The target is a DUF721 domain-containing protein from a Phycisphaerae bacterium.

Target sequence: MDDNTSKIERLQNWRAWKKPNLRVDQVMNSFCRSLKKSSKQLVQVQDAWLELIPNQLSTVSMPIALRNGTVEVIVDGAPTAYQVNRLIRAGLLRELQQRCSGSLQKIKVRVE

Starting binder sequence: MDKKEKEELKLLREMLKEMKKDIAKYPGGGKKGLYKMLFLAAKLYKENEAKMKNKAVKKKLKKLYRIYFQIILILIKKAKQ

Predicted structure:
């Protein structure tokens, strides 16, 4: 019986995580380098999203990818998608463009 | 450093501990559970930001949550379902 707890156990192996402090630092440094290299623009979009979007929506929506000028935003359900799309029609893309690099062309909303 | 700043830094350290526990105790539900974790992280960020007044502490909070969001997104990419 495969269950989700096996994935959690791999992530929960805190003894291996703790035991070699130097390895933990190396993993975190590598992680930070990878983050900076691949996601600088996405992080800017996420920061702007959290500033611009009403709190009621920013806790149920998140930009998760930026590809070819398209920001992919996940939401928790159709009502949230409706409200986010309303904000897009009201000028949210332009507000994001002002706070981020000018490469943004579209916001795509996906329910998860 | 004044009393409020010390309180905010203490809160930030406790939040780091909770984030590590959240990642270690990732709520089993595959991708769906990870998306819920991501939304909860955004909620906690907004709630904790509202409690903080010191600008430098707010910057540290934002940086901490940037890392947390990206860790969750990596886990989502690796999750089967």
């Amino acid at each position: 019986m495969d269950d989700n707890t096996s994935k959690i156990e791999r992530l929960q192996n805190w003894r291996a995580w703790k035991k070699p402090n130097l390895r933990v630092d190396q993993v975190m440094n590598s992680f930070c380098r990878s983050l900076k290299k691949s996601s600088k623009q996405l992080v800017q979009v996420q920061d702007a999203w959290l500033e611009l979007i009403p709190n009621q929506l920013s806790t149920v929506s998140m930009p998760i990818a930026l590809r070819n000028g398209t920001v992919e935003v996940i939401v928790d359900g159709a009502p949230t998608a409706y409200q986010v799309n309303r904000l897009i029609r009201a000028g949210l893309l332009r507000e994001l463009q002002q706070r981020c690099s000018g490469s943004l062309q579209k916001i795509k909303v996906r329910v998860e | 450093m004044d009393k409020k700043e010390k309180e905010e830094l203490k809160l930030l350290r406790e939040m780091l501990k909770e984030m590590k526990k959240d990642i270690a105790k990732y709520p089993g539900g595959g991708k769906k559970g990870l998306y819920k974790m991501l939304f909860l992280a955004a909620k906690l960020y907004k709630e904790n930001e509202a409690k903080m007044k010191n600008k430098a502490v707010k910057k540290k909070l934002k940086k901490l949550y940037r890392i947390y969001f990206q860790i969750i997104l990596i886990l989502i990419k690796k999750a089967k379902q």

Every structure and binding outcome described here comes from a model, and none has been measured.

The first mutant changes binder tyrosine 26 to histidine and isoleucine 74 to leucine, and its predicted binding is about the same as that of the starting design, which remains the reference. Tyr26 only grazes target Gln12, so little is at stake there. Leu74 gives up the isoleucine's contact with target Phe31, but the binder shifts and its Leu64 meets target Met28, perhaps in compensation.

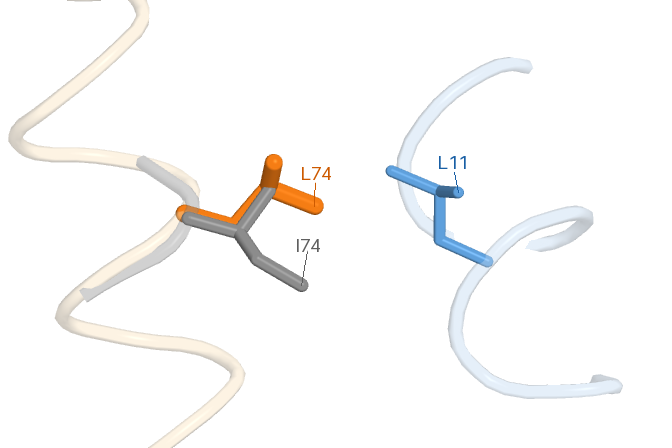
Isoleucine 74 to leucine near target Leu11, with the old binder laid onto the new pose, the old side chain gray, the new one orange and the target residue blue. Only one of the repeated predictions is pictured each time, with dashes for its possible hydrogen bonds; the discussion ignores those that don't recur across predictions.

Tyrosine 35 to leucine, isoleucine 74 to valine and leucine 75 to methionine are together computed to be strongly negative for binding. Binder Tyr35 lies against target Ile74 and Glu112, whereas leucine reaches only Glu112. Val74 loses target Phe31, and Met75 merely brushes target Ile8. Since losing Phe31 is tolerated in the previous mutant, the missing tyrosine ring is the likelier cause.

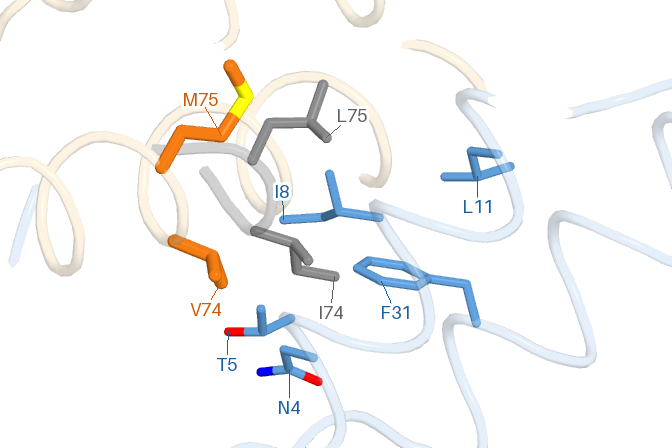
Isoleucine 74 to valine and leucine 75 to methionine, with target Ile8, Leu11 and Phe31.

If the binder is edited by lysine 63 to methionine and arginine 66 to leucine, it is expected to bind more strongly. Arg66 touches target Val43 and forms a salt bridge with Asp47; leucine instead nestles against Val43, Gln46 and Asp47. Binder Lys62 leaves target Glu51 to take over the bridge, so nonpolar packing may be gained without stranding Asp47. Met63 has no lasting contact. Both edits enter the reference.

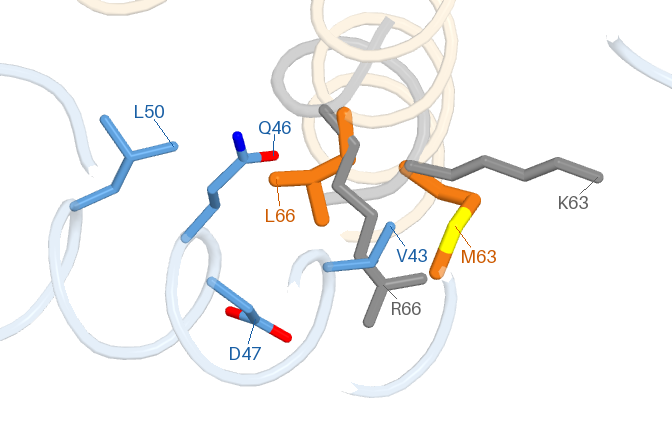
Arginine 66 to leucine and lysine 63 to methionine, with target Val43, Gln46, Asp47 and Leu50.

In the mutant with glutamate 18 to leucine and lysine 43 to proline, predicted binding is greatly diminished. Binder position 18 stays clear of the target, and Pro43 touches target Thr59 as the lysine does. The probable trouble is in the backbone: proline lacks the amide hydrogen that a helix needs, and here it falls within the binder's second helix.

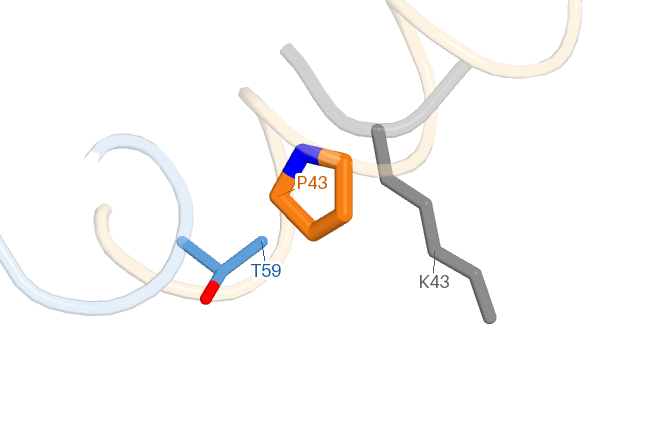
Lysine 43 to proline, beside target Thr59.

Proline 27 to glutamate, isoleucine 67 to alanine and leucine 73 to isoleucine are flagged in the prediction as probably tighter than the reference. Glu27 finds no stable partner, Ala67 just reaches target Leu35, and Ile73 keeps the leucine's contact with target Ile64. As the pose shifts, binder Lys46 gains target Thr59 while binder Lys62 loses some packing. These contacts do not explain the gain. All three edits are carried forward.

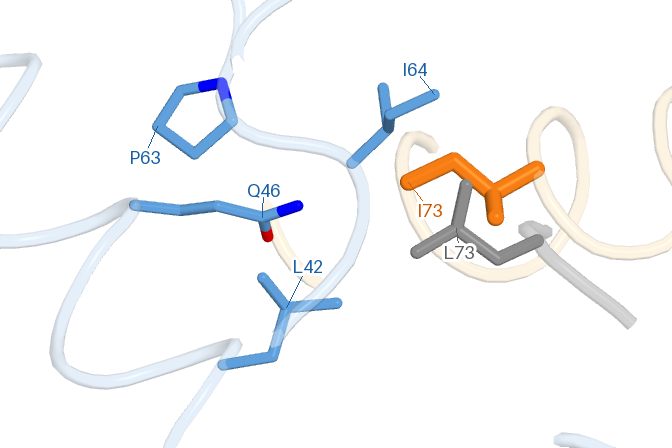
Leucine 73 to isoleucine, among target Leu42, Gln46, Pro63 and Ile64.

Computed against this reference, tyrosine 45 to leucine, leucine 66 to glutamate and isoleucine 74 to valine come out heavily negative for binding. Leu45 retains little of the tyrosine's contact with target Leu50, and Val74 is idle. Glu66 puts a negative charge beside target Asp47, whose salt bridge with binder Lys62 disappears. Repulsion and lost packing plausibly both contribute.

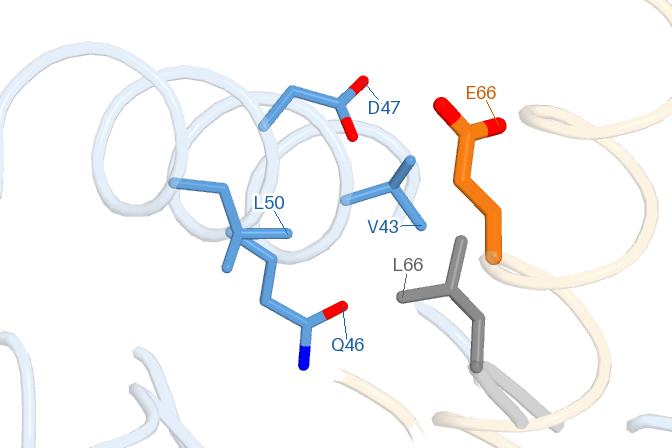
Leucine 66 to glutamate, with target Val43, Gln46, Asp47 and Leu50.

With phenylalanine 69 to tyrosine and isoleucine 71 to methionine, the binder is expected to bind less strongly. Either ring at position 69 rests on target Met62, and Met71 even adds a contact with target Phe31, so the contacts offer no clear reason. One possibility is that the tyrosine hydroxyl is costly to bury in nonpolar surroundings.

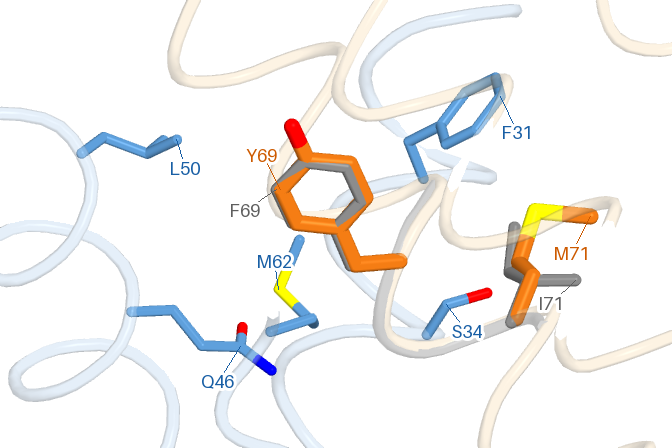
Phenylalanine 69 to tyrosine and isoleucine 71 to methionine near target Phe31, Leu50 and Met62, with the old binder laid onto the new pose.

The mutant combining glutamate 27 to glutamine, leucine 64 to asparagine and glutamine 70 to glutamate shows much diminished binding in the model. Binder positions 27 and 64 have no regular partners, and Glu70 preserves both the packing on target Val43 and the hydrogen bond to target Gln46. The cause may lie beyond the contacts, in a partly buried charge or in asparagine's poor fit to a helix.

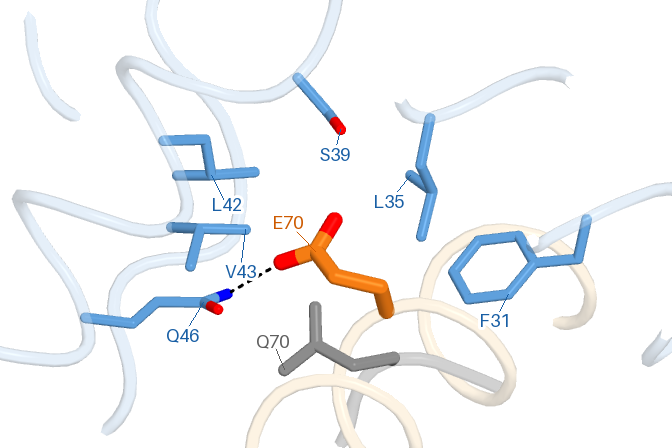
Glutamine 70 to glutamate, with target Leu35, Leu42, Val43 and Gln46.

Phenylalanine 39 to histidine, leucine 66 to glutamate and isoleucine 74 to valine are predicted to make a far looser binder. No reliable pose emerges, so new contacts cannot be read. In the reference, binder Phe39 covers target Val60, Ser61, Ile74, Val75 and Asp76. A smaller, more polar ring may suit that patch badly, though the other two edits also belong to an earlier losing mutant.

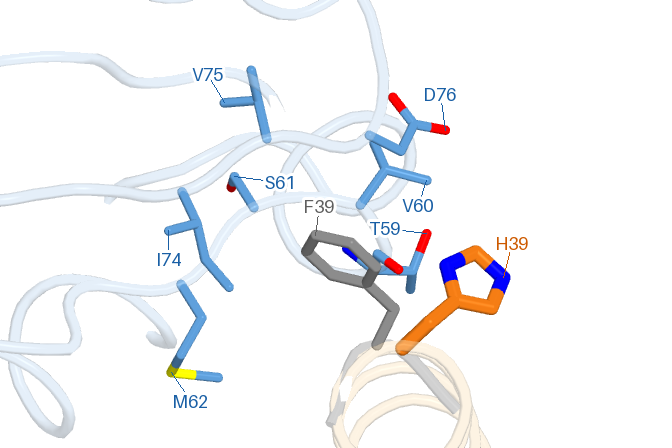
Phenylalanine 39 to histidine, laid onto the reference pose, with target Val60, Ser61, Ile74, Val75 and Asp76.

For arginine 13 to asparagine, isoleucine 23 to tryptophan and phenylalanine 39 to glutamine, the computed outcome is sharply negative, and the binder again cannot be placed with confidence. Neither Arg13 nor Ile23 holds the target in the reference. Suspicion therefore falls on the loss of binder Phe39, whose broad nonpolar face glutamine cannot supply.

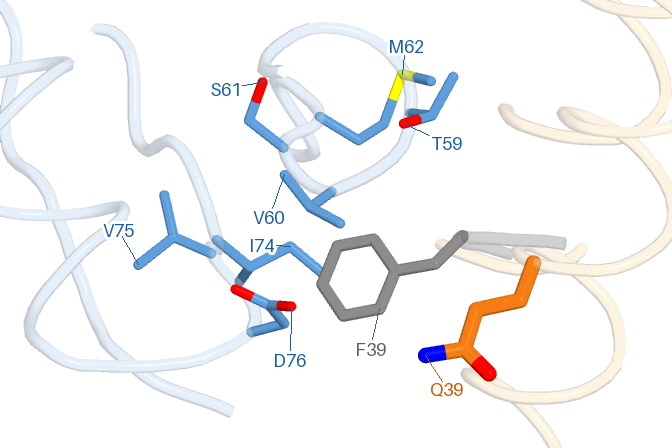
Phenylalanine 39 to glutamine, laid onto the reference pose, with target Val60, Ser61, Ile74, Val75 and Asp76.

If edited by glutamate 27 to glutamine, tyrosine 45 to histidine and isoleucine 74 to lysine, the binder is expected to bind about as strongly as before. His45 keeps the tyrosine's contact with target Leu50, suggesting that a smaller ring suffices here. Binder positions 27 and 74 engage nothing consistently, before or after. The reference stands.

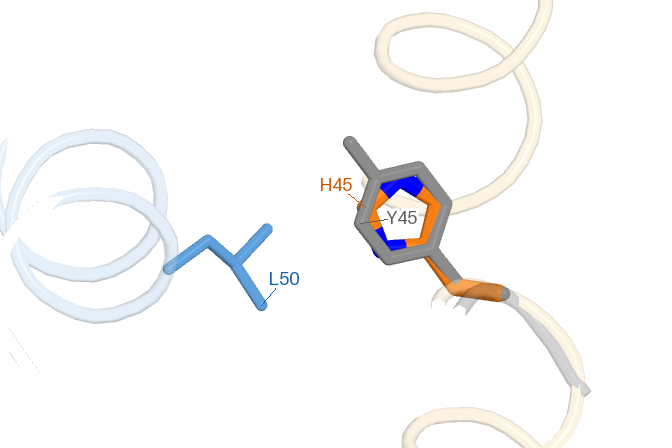
Tyrosine 45 to histidine beside target Leu50, with the old binder laid onto the new pose.

In the mutant with lysine 6 to leucine and glutamate 27 to asparagine, predicted binding is preserved. Both sites lie in the binder's first helix, without persistent target contacts. A shift brings binder Leu64 against target Met28 to no evident benefit, and neither edit is kept.

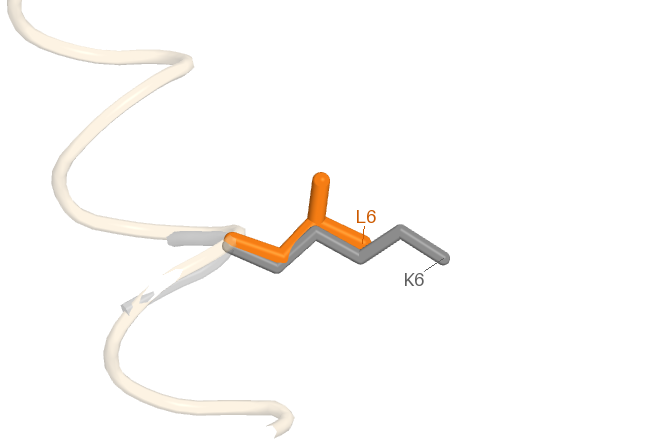
Lysine 6 to leucine, with the old binder laid onto the new pose and no target residue near enough to draw.

Tyrosine 35 to isoleucine with phenylalanine 39 to aspartate is flagged by the model as probably far looser, and yields no trustworthy pose. The edits remove both binder rings that lie on target Ile74. Aspartate would also bring a negative charge near target Asp76, which could compound the lost packing.

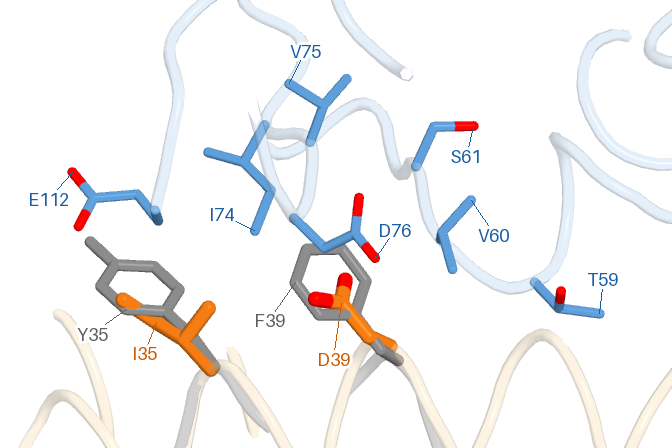
Phenylalanine 39 to aspartate and tyrosine 35 to isoleucine, laid onto the reference pose, with target Val60, Ile74, Asp76 and Glu112.

Lysine 20 to phenylalanine, isoleucine 23 to lysine and alanine 42 to glutamine are computed to be very unfavorable for binding. Phe20 loses the lysine's contact with target Trp17, and Lys23 finds no partner. Where Ala42 only skims the target, Gln42 hydrogen-bonds to the backbone of target Ser58 and Ser61 and presses on Met62. Yet the pose moves, and binder Lys46 stops packing against target Asn55. The larger residue may act as a wedge, though its effect is not isolated.

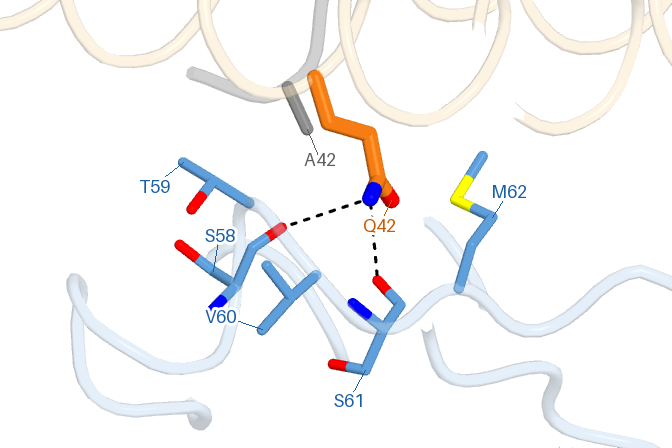
Alanine 42 to glutamine, with target Ser58 through Met62.

Given lysine 46 to arginine and leucine 64 to methionine, the binder is predicted to hold the target about as strongly as the reference does. Arg46 retains the lysine's hydrogen bonds to target Asn55 and the Leu50 backbone and adds one to Ser58, while Met64 reaches target Met28. Extra contacts need not bring a net gain, and the reference is unchanged.

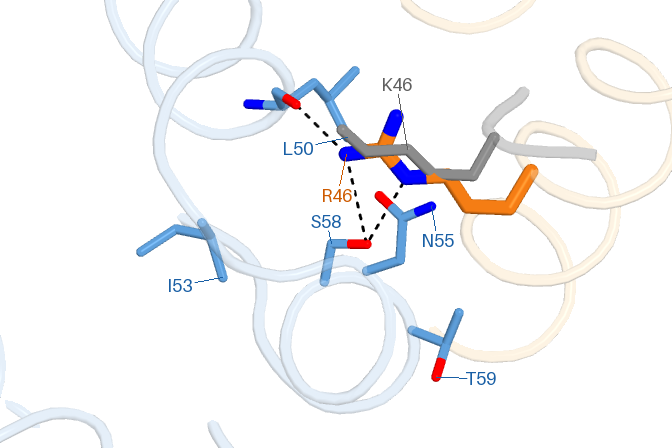
Lysine 46 to arginine, with target Leu50, Asn55, Ser58 and Thr59.

In the mutant with arginine 13 to glutamate and isoleucine 74 to glutamate, predicted binding is enhanced. Neither old residue has a steady partner. Glu13 forms a salt bridge with target Arg23, which arginine would tend to repel, and a hydrogen bond to the backbone of target Val24. Glu74 hydrogen-bonds to target Asn13 and the Trp14 backbone. Binder Leu16 also settles on target Leu22 and Arg23, and binder Met19 on target Trp17. The glutamates appear to fasten the target's N-terminal region, and both join the reference.

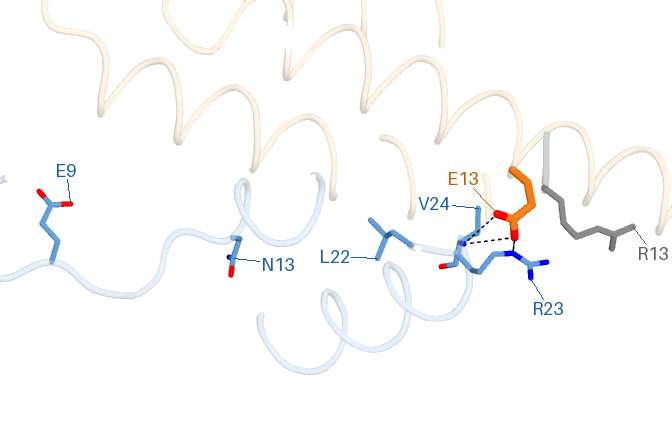
Arginine 13 to glutamate, with target Leu22, Arg23 and Val24.

The prediction marks glutamate 27 to glutamine, leucine 38 to arginine and isoleucine 71 to lysine as probably much looser, with no dependable pose. In the new reference, binder Glu27 pairs with target Lys18, Leu38 lies on target Met62, and Ile71 sits against target Asn13, Trp14 and Trp17. The mutant presumably forces charges into largely nonpolar sites while also giving up a salt bridge.

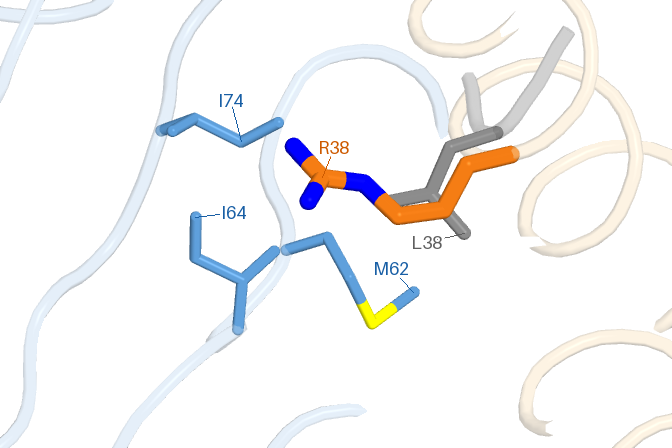
Leucine 38 to arginine, laid onto the reference pose, with target Met62, Ile64 and Ile74.

Alanine 42 to valine with phenylalanine 69 to methionine is computed to be negative for binding. Val42 gains firmer contact with target Thr59, but where Phe69 spans target Gln46, Leu50 and Met62, methionine keeps only Met62. Binder Glu13 also loses its bridge to target Arg23. The missing ring, the added bulk at 42, or both may be responsible.

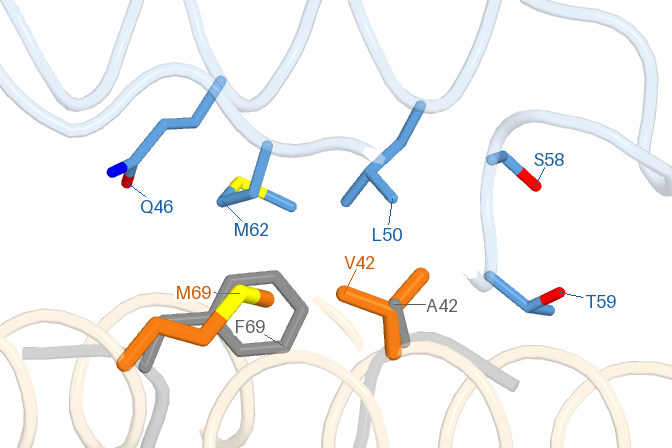
Alanine 42 to valine and phenylalanine 69 to methionine, with target Gln46, Leu50, Thr59 and Met62.

If the binder is edited by lysine 43 to asparagine and glutamate 74 to methionine, it is expected to bind less strongly. Asn43 still touches target Thr59, but Met74 makes none of the glutamate's contacts with target Asn13 and Trp14. The bridge from binder Glu27 to target Lys18 goes too, suggesting that Glu74 helps hold this region in place.

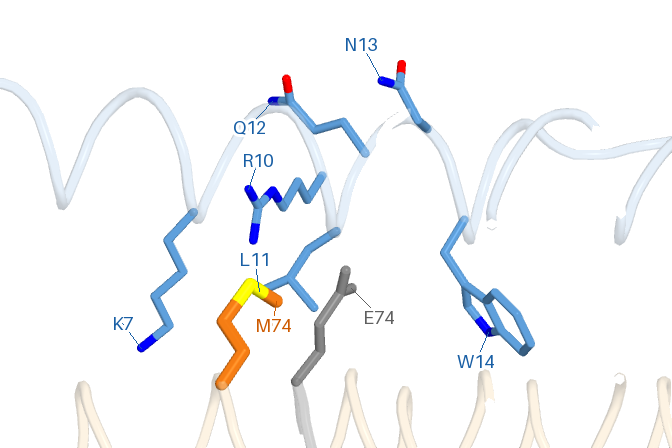
Glutamate 74 to methionine, with target Arg10, Leu11, Asn13 and Trp14.

The best design is thus the reference completed by Glu13 and Glu74, which also carries Glu27, Met63, Leu66, Ala67 and Ile73. It is predicted to bind far better than the starting design, with a confidently modelled interface.

Final binder sequence: MDKKEKEELKLLEEMLKEMKKDIAKYEGGGKKGLYKMLFLAAKLYKENEAKMKNKAVKKKLKMLYLAYFQIIIELIKKAKQ

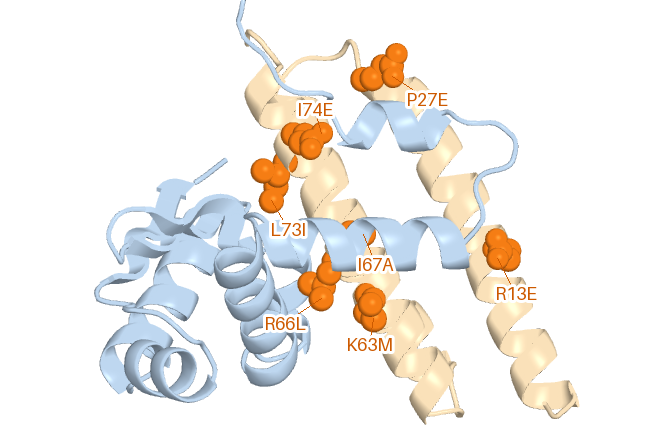
The whole final complex, with the target pale blue, the binder pale orange and the side chains that differ from the start as orange spheres.

The predictions favor a binder that covers the target's strands with nonpolar side chains: aromatic Tyr35 and Phe39 around target Ile74, Leu38 and Phe69 on target Met62, and Ile73 on target Ile64. Along the neighboring target helix, they favor leucine at binder position 66, a neutral Gln70 bonded to target Gln46, and a ring at 45 against target Leu50. Positive residues suit binder position 46, which donates hydrogen bonds, and 62, which faces target Asp47 and Glu51.

At the target's N-terminal region, they favor binder glutamates at 13, 27 and 74, facing target Arg23, Lys18 and Asn13 respectively, with binder Leu16, Met19 and Ile71 gathered on target Trp17. Positions that look idle in one pose can carry the interface in another.

Because the edits come in groups, the cautions are inferences. The predictions argue against polar replacements for binder Phe39, loss of the rings at 35 and 69, negative charge at 66 or 70, positive charge at 38 or 71, added bulk at 42, and proline within the second helix.